An antibody Fv against a bacterial polymerase beta nucleotidyltransferase domain protein

The starting design is an antibody Fv that sits across a helix and its neighboring loops on a bacterial polymerase beta nucleotidyltransferase domain-containing protein. All structures and binding effects described here are computed, and none is measured. Numbering is sequential along each chain and follows no antibody scheme.

Target: MSIEDDLTQTVLAAYPDTQAIYLFGSWGTEDEWPTSDLDMAVLLPPKQAKDVNFWAWMDLAMRLEAIIHKKVDLLNVRQVSTVFQKEVIMADRRIYTGNEYAADEFEMLTLSFYQKLNQERAEILADGLQSGRFYL

Starting design: VH: EVQLVQSGAEVKKPGASVKVSCKASGYDIRYYIMHWVRQAPGQGLEWIGGIYPGRGITVYRRKFQGRVTMTADTSTSTVYMELSSLRSEDTAVYYCARQESVNVRPVWGQGTLVTVSS VL: DVQVTQSPSSLSASVGDRVTITCRSSQSALYGNGRNYLSWYLHKPGKAPQLLIYEASTRASGVPDRFSGSGSGTDFTLTISSLQPEDFATYYCMQAGYEYITFGQGTKVEIK

Modelled complex:
């Protein structure tokens, strides 16, 4: 039984409708340090993600810490910024898929929204450079 | 076996402080929330607050904020609750309790009587 | 803050009686995962409280099947199907759906 299987089963015991689980950050990679936190993201159905019980979420983080013996940064990934969502997805470490369509949809929409955000920022910067340079 | 053993009864004067200990055995306190609950004579159970010892995160009921401090010493497997500026209405039996979790039943200490009297 | 009210505050009953206690929470204990963060405790003088029911309807390990819980959202019921001598105690519901945990005021079950 792998430690990832133990982590997955622990998340599912608390949130059986979990659509996906991601690892991110340095844990389990060549860049891991002895003091590295475990960075984990849980993809819940949209309505569940908006309505998470405080004590239940804290307890889940503690159950995971008891398995890994490290601090666990546990993200409710639908509720964090698009930039952070993109970082989770780009780590390419989806260790559990409970609903393939929902997980694939989440990832595709996140990347599409992130790409649009970067395009808008590039347009604002380009416009500002044209205007400012001619008057500097 | 999991046990919570609390410190002995205390008699205090108004305005003093009391520090109740809760020593755990049979599990690692870093990974379980510990709550403190009291019962005054003739009254119901009252939640005071909780602590997550692994990170030192505490939550106190607003009524007790400013008067209560919860701490943990993982090296001795002991959680503490200190209540300051004691009043006669703080006379109660104080319990520590490990929070219920998936497949983990709650465990309660035996209780500590704190008497506040002139 | 969440307020939790039990009814009745006390009752007298005989061994073998069916006892029903209700608990009403000012805010819902039901979350999107389908769980109700509402528990029932039994408490006797000089002893620590004992968990009976968690998540509204699940019996804790070792609790006799005469204890059952029901309800969802804001309204919950503890039923003791056939009262036994050891069941004369004070019963509390506890709402843990919010950051501050709240006990009901208690229901004392006494021998008639």
């Amino acid at each position: 039984m792998s430690i990832e299987d133990d982590l997955t089963q622990t998340v599912l015991a608390a949130y059986p409708d979990t659509q996906a689980i991601y690892l991110f950050g340095s844990w389990g990679t060549e860049d891991e340090w002895p003091t590295s936190d475990l960075d984990m993201a849980v993809l819940l159905p949209p309505k569940q993600a908006k309505d998470v019980n405080f004590w239940a979420w804290m307890d889940l983080a503690m159950r995971l810490e008891a398995i890994i013996h490290k601090k666990v940064d546990l993200l409710n990934v639908r509720q964090v910024s698009t930039v952070f969502q993109k970082e989770v997805i780009m780590a390419d470490r989806r260790i559990y898929t409970g609903n393939e369509y929902a997980a694939d949809e989440f990832e595709m929409l996140t990347l599409s929204f992130y790409q649009k955000l970067n395009q808008e920022r590039a347009e604002i910067l380009a416009d500002g450079l044209q205007s400012g340079r001619f008057y500097l | 076996e999991v046990q919570l053993v609390q410190s002995g009864a205390e008699v205090k004067k108004p305005g003093a402080s009391v520090k109740v200990s809760c020593k755990a055995s049979g599990y690692d306190i870093r990974y379980y929330i510990m709550h403190w609950v009291r019962q005054a004579p003739g009254q119901g159970l009252e939640w005071i607050g909780g602590i997550y010892p692994g990170r030192g995160i505490t939550v106190y009921r607003r009524k007790f904020q400013g008067r209560v401090t919860m701490t943990a010493d993982t090296s001795t497997s002991t959680v503490y609750m200190e209540l300051s500026s004691l009043r006669s209405e703080d006379t109660a039996v104080y319990y520590c309790a490990r929070q219920e979790s998936v497949n983990v039943r709650p465990v309660w200490g035996q209780g500590t009587l704190v008497t506040v009297s002139s | 803050d969440v307020q939790v009210t039990q009814s009745p505050s006390s009752l007298s009953a005989s061994v073998g009686d069916r006892v029903t206690i209700t608990c009403r929470s000012s805010q819902s204990a039901l979350y999107g995962n389908g769980r109700n963060y509402l528990s029932w405790y039994l408490h006797k003088p000089g002893k620590a409280p004992q968990l009976l029911i968690y998540e509204a309807s699940t019996r804790a390990s070792g609790v006799p099947d005469r204890f059952s819980g029901s309800g969802s959202g804001t309204d919950f019921t503890l039923t003791i199907s056939s009262l036994q001598p050891e069941d004369f105690a004070t019963y509390y519901c506890m709402q843990a759906g919010y950051e501050y945990i709240t006990f009901g005021q208690g229901t004392k079950v006494e021998i008639k």

Target Trp55 lies between the two chains, surrounded by heavy Ile33, His35, Trp47 and Val59 and light Ile101. The heavy chain follows the helix past target Met58 and Met62 to Arg63 and Glu65. The light chain covers the preceding loop, target Asp51 to Asn53, and reaches across to target Ala14 and Tyr15. Each step edits the running best, which at first is this design.

The first step makes light Gly32→Tyr and light Tyr37→Asn, and predicted affinity falls sharply. The glycine backbone was hydrogen-bonded to target Asp51, and the tyrosine lay against target Asn53 and Ala56. The variant cannot be placed reliably, so crowding at one site and lost packing at the other are only possible explanations.

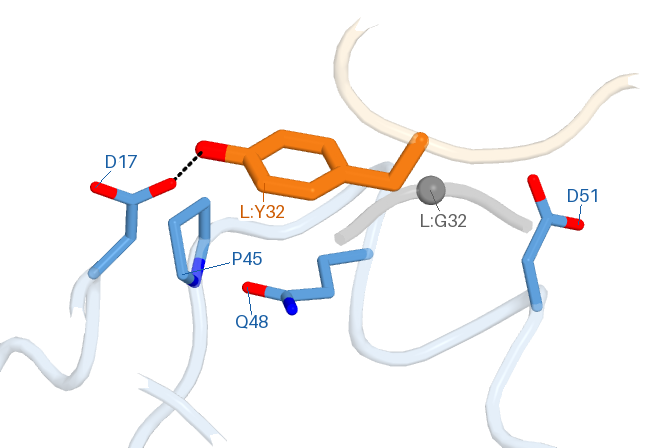
Light Gly32→Tyr, with the old residue in gray, the new in orange, and target Asp17, Pro45, Gln48 and Asp51 in blue. Throughout, dashed lines are the polar contacts of just the one model drawn; a bond that most other predictions lack is treated as absent in the text.

Heavy Tyr32→Phe with heavy Ser101→Glu is disfavored by the calculation. Both original residues formed hydrogen bonds to target Arg63, and the serine also bonded to target Asp59. The new contacts are uncertain, but the edits remove two hydroxyls and may bring a negative charge close to that aspartate.

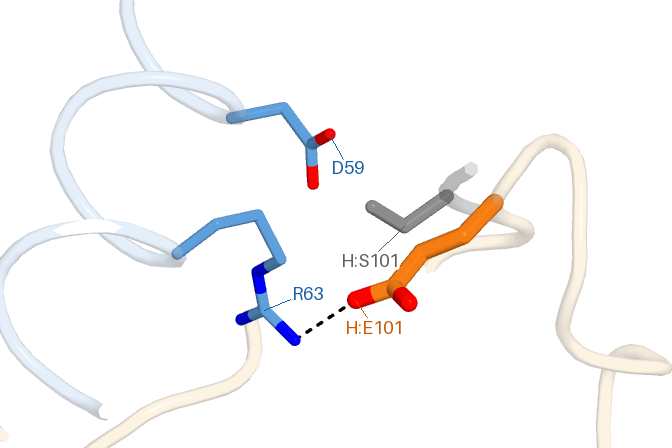
Heavy Ser101→Glu beside target Asp59 and Arg63.

Combining heavy Tyr31→Trp, heavy Gln99→Phe and light Tyr37→Ile gives what is expected to be a weaker binder. Heavy Tyr31 rested on target Glu65 and Ala66 and bonded to His69, heavy Gln99 grazed target Trp55 and Asp59, and light Tyr37 covered target Asn53 and Ala56. The larger rings may fit poorly, though there is no dependable structure to show it.

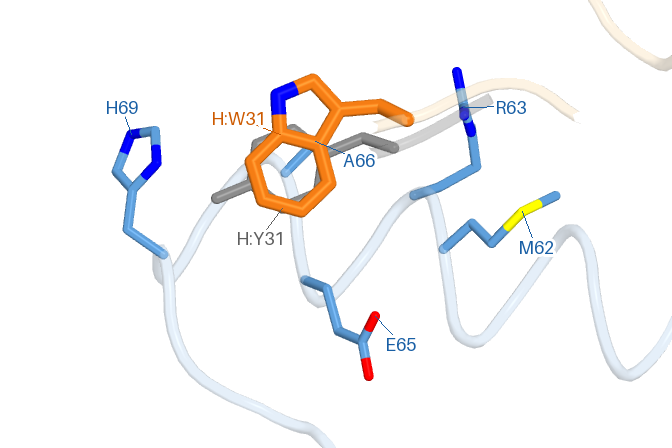
Heavy Tyr31→Trp among target Met62, Arg63, Glu65, Ala66 and His69.

With heavy Tyr31→Val and light Arg35→Ala, predicted affinity falls. Valine cannot reproduce the tyrosine's hydrogen bond to target His69, nor alanine the arginine's bonds to the backbone of target Ala13 and Ala14. Both edges of the interface may loosen, although the variant's placement is unresolved.

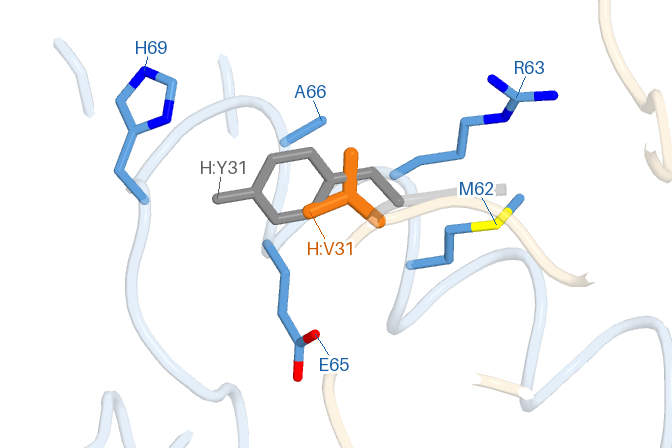
Heavy Tyr31→Val near target Arg63, Glu65, Ala66 and His69.

The next step pairs heavy Tyr32→Glu with heavy Ile33→Val, and the calculation disfavors it. The tyrosine lay along target Arg63 and bonded to it, while the isoleucine touched target Trp55, Met58 and Met62. Glutamate could in principle pair with the arginine, but no trustworthy arrangement emerges, and losing the ring may cost more than the charge returns.

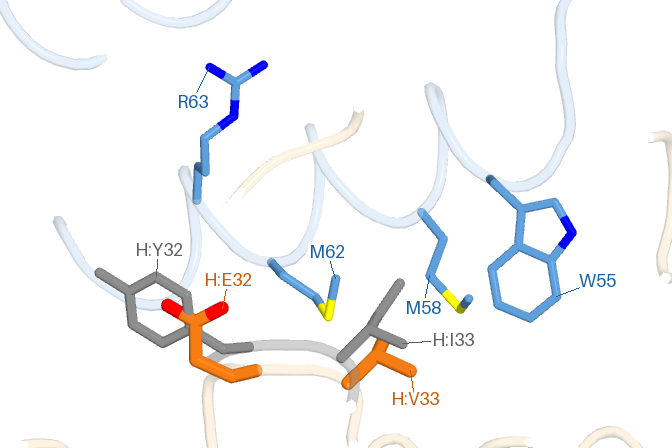
Heavy Tyr32→Glu and Ile33→Val with target Trp55, Met58, Met62 and Arg63.

Light Asn33→His together with light Gly97→Glu is strongly disfavored by the calculation. The asparagine sat against target Tyr15, and the glycine backbone bonded to target Asn53. What replaces these contacts is unclear. One possibility is that a loop running so close to the target has no room for glutamate.

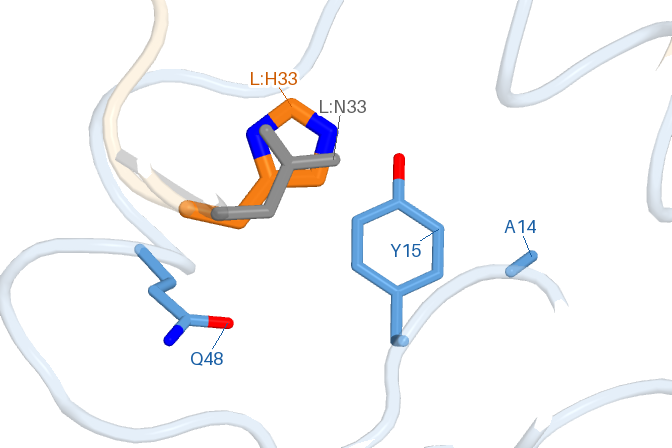
Light Asn33→His near target Ala14, Tyr15 and Gln48.

A variant carrying heavy Tyr31→Asp and heavy Val59→Leu is expected to be a much weaker binder. Aspartate puts an acid where a ring lay against target Glu65, and leucine reshapes a contact with target Phe54 and Trp55. Charge repulsion is plausible, but the modelled complex is too uncertain to confirm it. The starting design remains the running best.

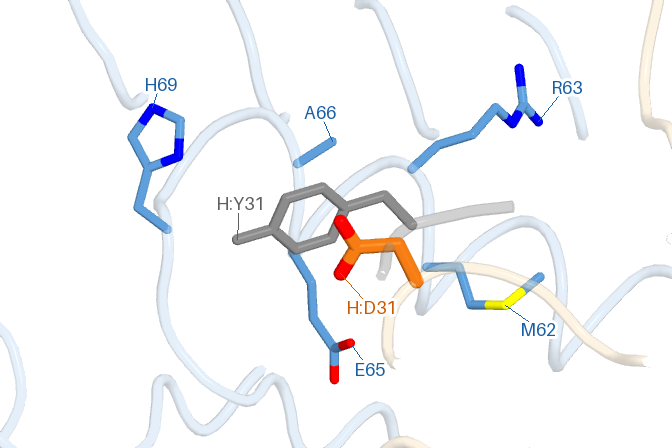
Heavy Tyr31→Asp beside target Arg63, Glu65, Ala66 and His69.

With light Asn33→Asp and light Ala96→Gln, predicted affinity rises sharply, and both edits enter the running best. Light residue 33 shifts from target Tyr15 to Gln48. Light Gln96 keeps the backbone bond to target Asn53 and adds contact with Trp55. Nearby, light Gly32 gains a backbone-to-backbone bond with target Asp51, and light Gly97 moves its bond from target Asn53 to Trp55. Better seating of the light loops may explain the gain, though this step cannot divide the credit between the edits.

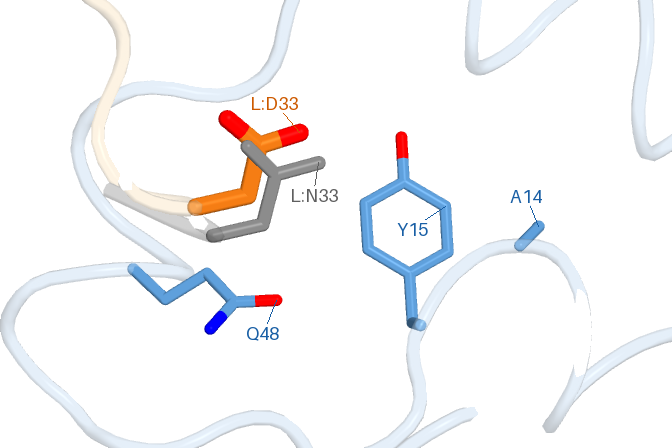
Light Asn33→Asp near target Ala14, Tyr15 and Gln48.

On that new background come heavy Pro106→Leu, light Gly32→Ser and light Asp33→Gln, and predicted affinity falls steeply. Neither residue at heavy 106 holds a contact. Light Ser32 reaches target Lys47 and Gln48 and bonds to Asp51, but the backbone-to-backbone bond disappears. Light Gln33 adds contacts with target Ala14 and Tyr15, while light Tyr31 and Tyr37 lose target Val52 and Ala56, respectively. The added contacts may come at the price of a displaced loop, or the lost negative charge may matter.

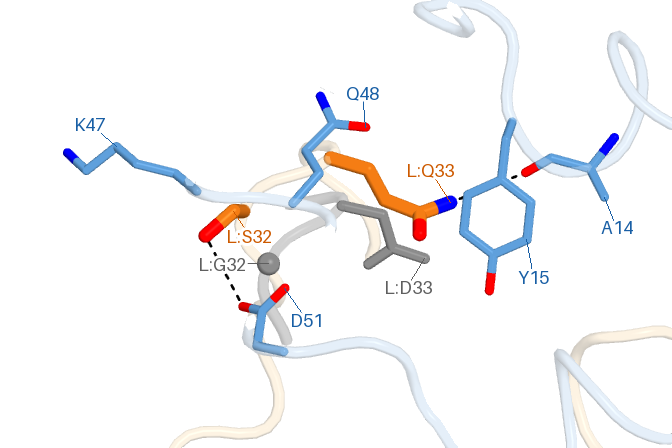
Light Gly32→Ser and Asp33→Gln with target Ala14, Tyr15, Lys47, Gln48 and Asp51.

Heavy Tyr52→Asn with heavy Ser101→Gly is favored by the calculation, and both are carried forward. Asparagine keeps the contacts with target Met58 and Met62 while giving up a hydrogen bond to Glu65. The serine by now only grazes target Asp59, as does the glycine. Heavy Ile33 gains contact with target Met58 and Asp59, which suggests that smaller neighbors let it settle against the helix, although light Ile101 loses target Trp55.

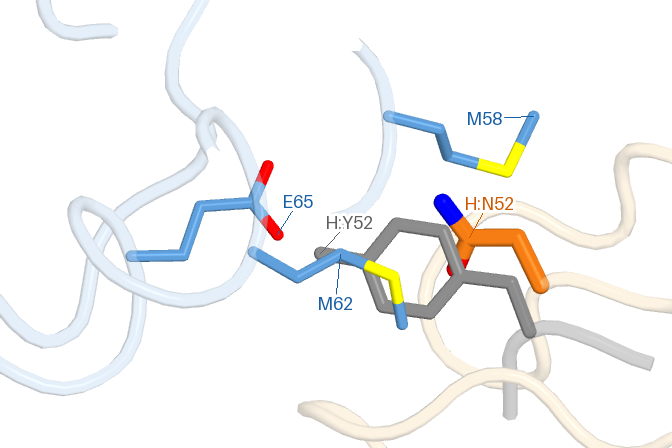
Heavy Tyr52→Asn beside target Met58, Met62 and Glu65.

Heavy Tyr32→Ile and light Leu30→Arg yield what is expected to be a far weaker binder. Isoleucine loses the tyrosine's contact with target Arg63, whereas light residue 30 only brushes target Asp51 in either form. Heavy Tyr31 also loses its backbone bond to target Arg63, and heavy Arg55 its salt bridge to target Asp73. These losses point toward the heavy edit without isolating it.

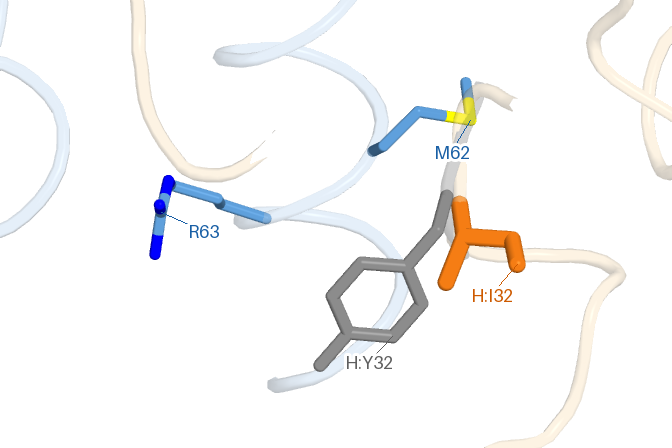
Heavy Tyr32→Ile next to target Met62 and Arg63.

After heavy Thr58→Ala and light Tyr100→Thr, predicted affinity is about level, and the running best stands. Heavy residue 58 has no lasting contact either way. Light Thr100 makes a backbone bond to target Trp55, which the tyrosine hardly reached, and light Gly97 and Ile101 regain that residue too. Losses elsewhere, including heavy Asn52 against target Met58, may cancel the benefit.

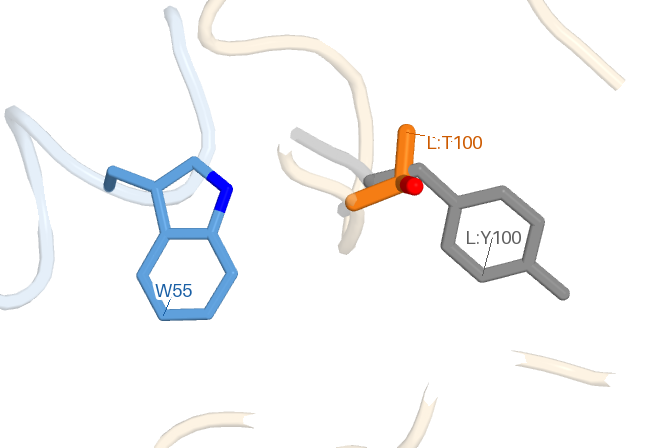
Light Tyr100→Thr beside target Trp55.

Heavy Val59→Phe with light Glu99→Leu is neither favored nor disfavored by the calculation, and neither is kept. Phenylalanine retains target Phe54 and Trp55 and extends to Met58. Leucine touches target Phe54 but lacks the glutamate's backbone bond to Trp55. This patch seems to accept more hydrophobic bulk without rewarding it.

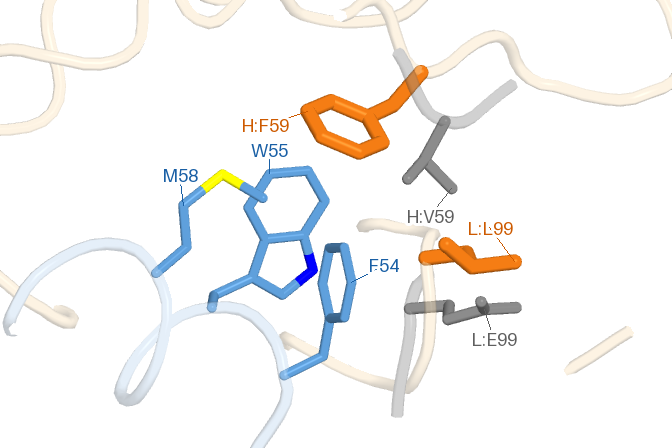
Heavy Val59→Phe and light Glu99→Leu around target Phe54, Trp55 and Met58.

The next step combines heavy Ile57→Thr, heavy Pro106→Leu and light Tyr100→Thr, leaving predicted affinity much the same and the running best unchanged. Heavy residue 57 loses a marginal contact with target Met58, heavy Leu106 stays clear of the target, and light Thr100 again bonds to target Trp55 through its backbone. Heavy Val102 and Val104 gain contacts on the helix while heavy Ile33, Asn52 and Val59 give some up, apparently an even trade.

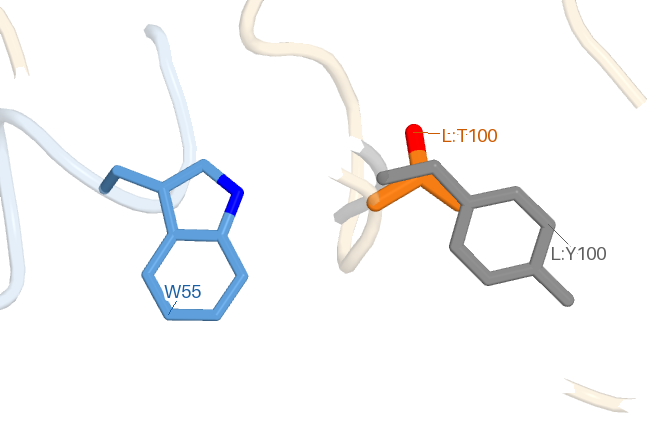
Light Tyr100→Thr and target Trp55.

With heavy Ile33→Val, heavy Arg55→Glu and light Gly32→His, the variant is expected to bind about as well as the running best and is set aside. Valine keeps target Trp55, Met58 and Met62 but loses Asp59. Glutamate forfeits the arginine's salt bridges to target Glu65 and Asp73 and puts a like charge near Glu65. Histidine lies against target Lys47, Gln48 and Asp51 and bonds to the last of these. Its contacts may offset the charge penalty, or the salt bridges may contribute little; the structure does not settle which.

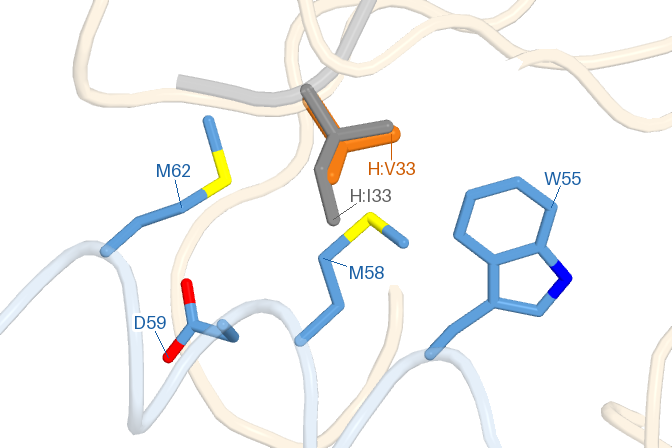
Heavy Ile33→Val among target Trp55, Met58, Asp59 and Met62.

Heavy Pro106→Leu, light Gln96→Ala and light Tyr100→Thr are made together, and predicted affinity rises, making this the running best. Alanine drops the glutamine's side-chain contacts but keeps the backbone bond to target Asn53. Light Thr100 and Gly97 gain backbone bonds to target Trp55 as light Glu99 loses its own. Heavy Leu106 has no stable contact, yet heavy Val102 now rests on target Ala56 and Asp59. The same leucine and threonine gave no gain alongside heavy Ile57→Thr, so the difference may lie in restoring the alanine, keeping that isoleucine, or both.

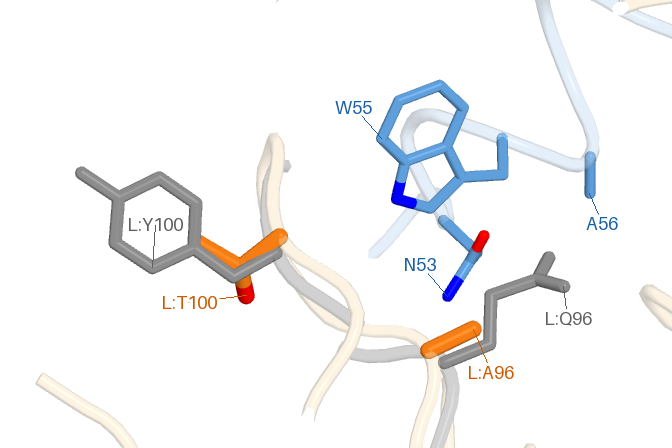
Light Gln96→Ala and Tyr100→Thr with target Asn53, Trp55 and Ala56.

Light Gly32→Ser, light Tyr98→Asp and light Thr100→Val leave predicted affinity essentially unchanged and are not adopted. Serine trades the backbone-to-backbone bond with target Asp51 for a side-chain bond and touches Gln48. Aspartate only skims target Phe54, where the tyrosine rested, and valine loses the backbone bond to target Trp55. Gains in one light loop may balance losses in the other.

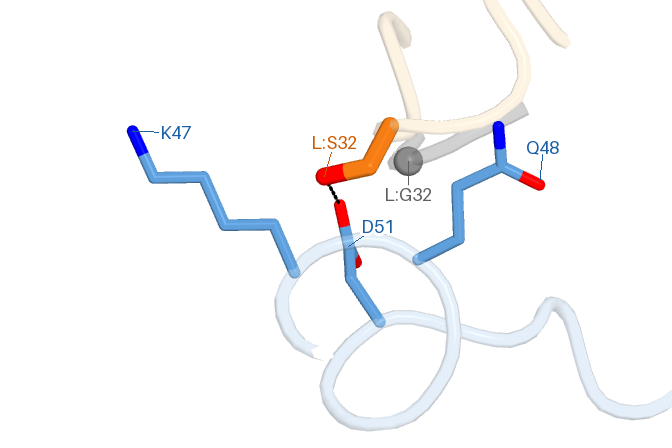
Light Gly32→Ser near target Lys47, Gln48 and Asp51.

The best design overall carries heavy Tyr52→Asn, Ser101→Gly and Pro106→Leu with light Asn33→Asp and Tyr100→Thr, and has alanine back at light 96. It is expected to be a much stronger binder than the starting design.

Best design: VH: EVQLVQSGAEVKKPGASVKVSCKASGYDIRYYIMHWVRQAPGQGLEWIGGINPGRGITVYRRKFQGRVTMTADTSTSTVYMELSSLRSEDTAVYYCARQEGVNVRLVWGQGTLVTVSS VL: DVQVTQSPSSLSASVGDRVTITCRSSQSALYGDGRNYLSWYLHKPGKAPQLLIYEASTRASGVPDRFSGSGSGTDFTLTISSLQPEDFATYYCMQAGYETITFGQGTKVEIK

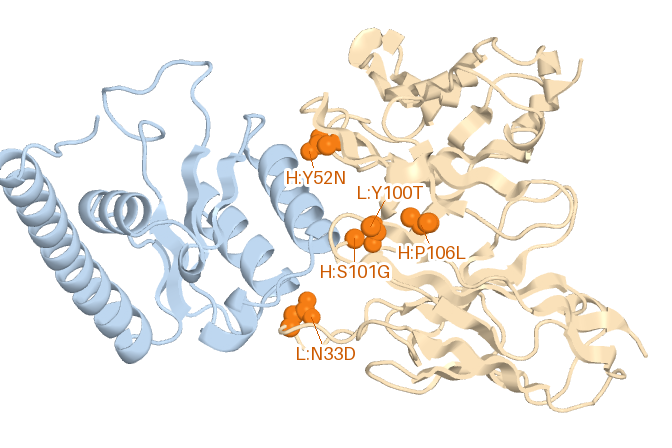
The whole final complex, with the target in pale blue, the binder in pale orange and the side chains that differ from the start as orange spheres.

The predictions favor a binder that encloses target Trp55 and covers the adjoining Phe54, Met58 and Met62. Aliphatic and aromatic side chains at heavy 33, 35, 47 and 59 and light 101 supply the packing, while backbone at light 96, 97 and 100 supplies hydrogen bonds to target Asn53 and Trp55. Around this core, the favored combinations use compact residues: asparagine at heavy 52, glycine at heavy 101, alanine at light 96 and threonine at light 100. Near target Asp51 they have aspartate at light 33 and glycine at light 32, where serine and histidine also appear in variants that hold level.

Toward target Arg63 and Glu65, the predictions favor keeping the tyrosines at heavy 31 and 32, and the same holds for light Tyr37 over target Asn53 and Ala56, since every variant replacing one of them fares worse. Heavy Arg55 complements target Glu65 and Asp73, though it is replaceable in one combination. Because the edits always come in groups, these preferences are inferences. On that footing, the things to avoid are losing those tyrosines, placing acids at heavy 31, heavy 101 or light 97, and adding bulk merely to gain contacts.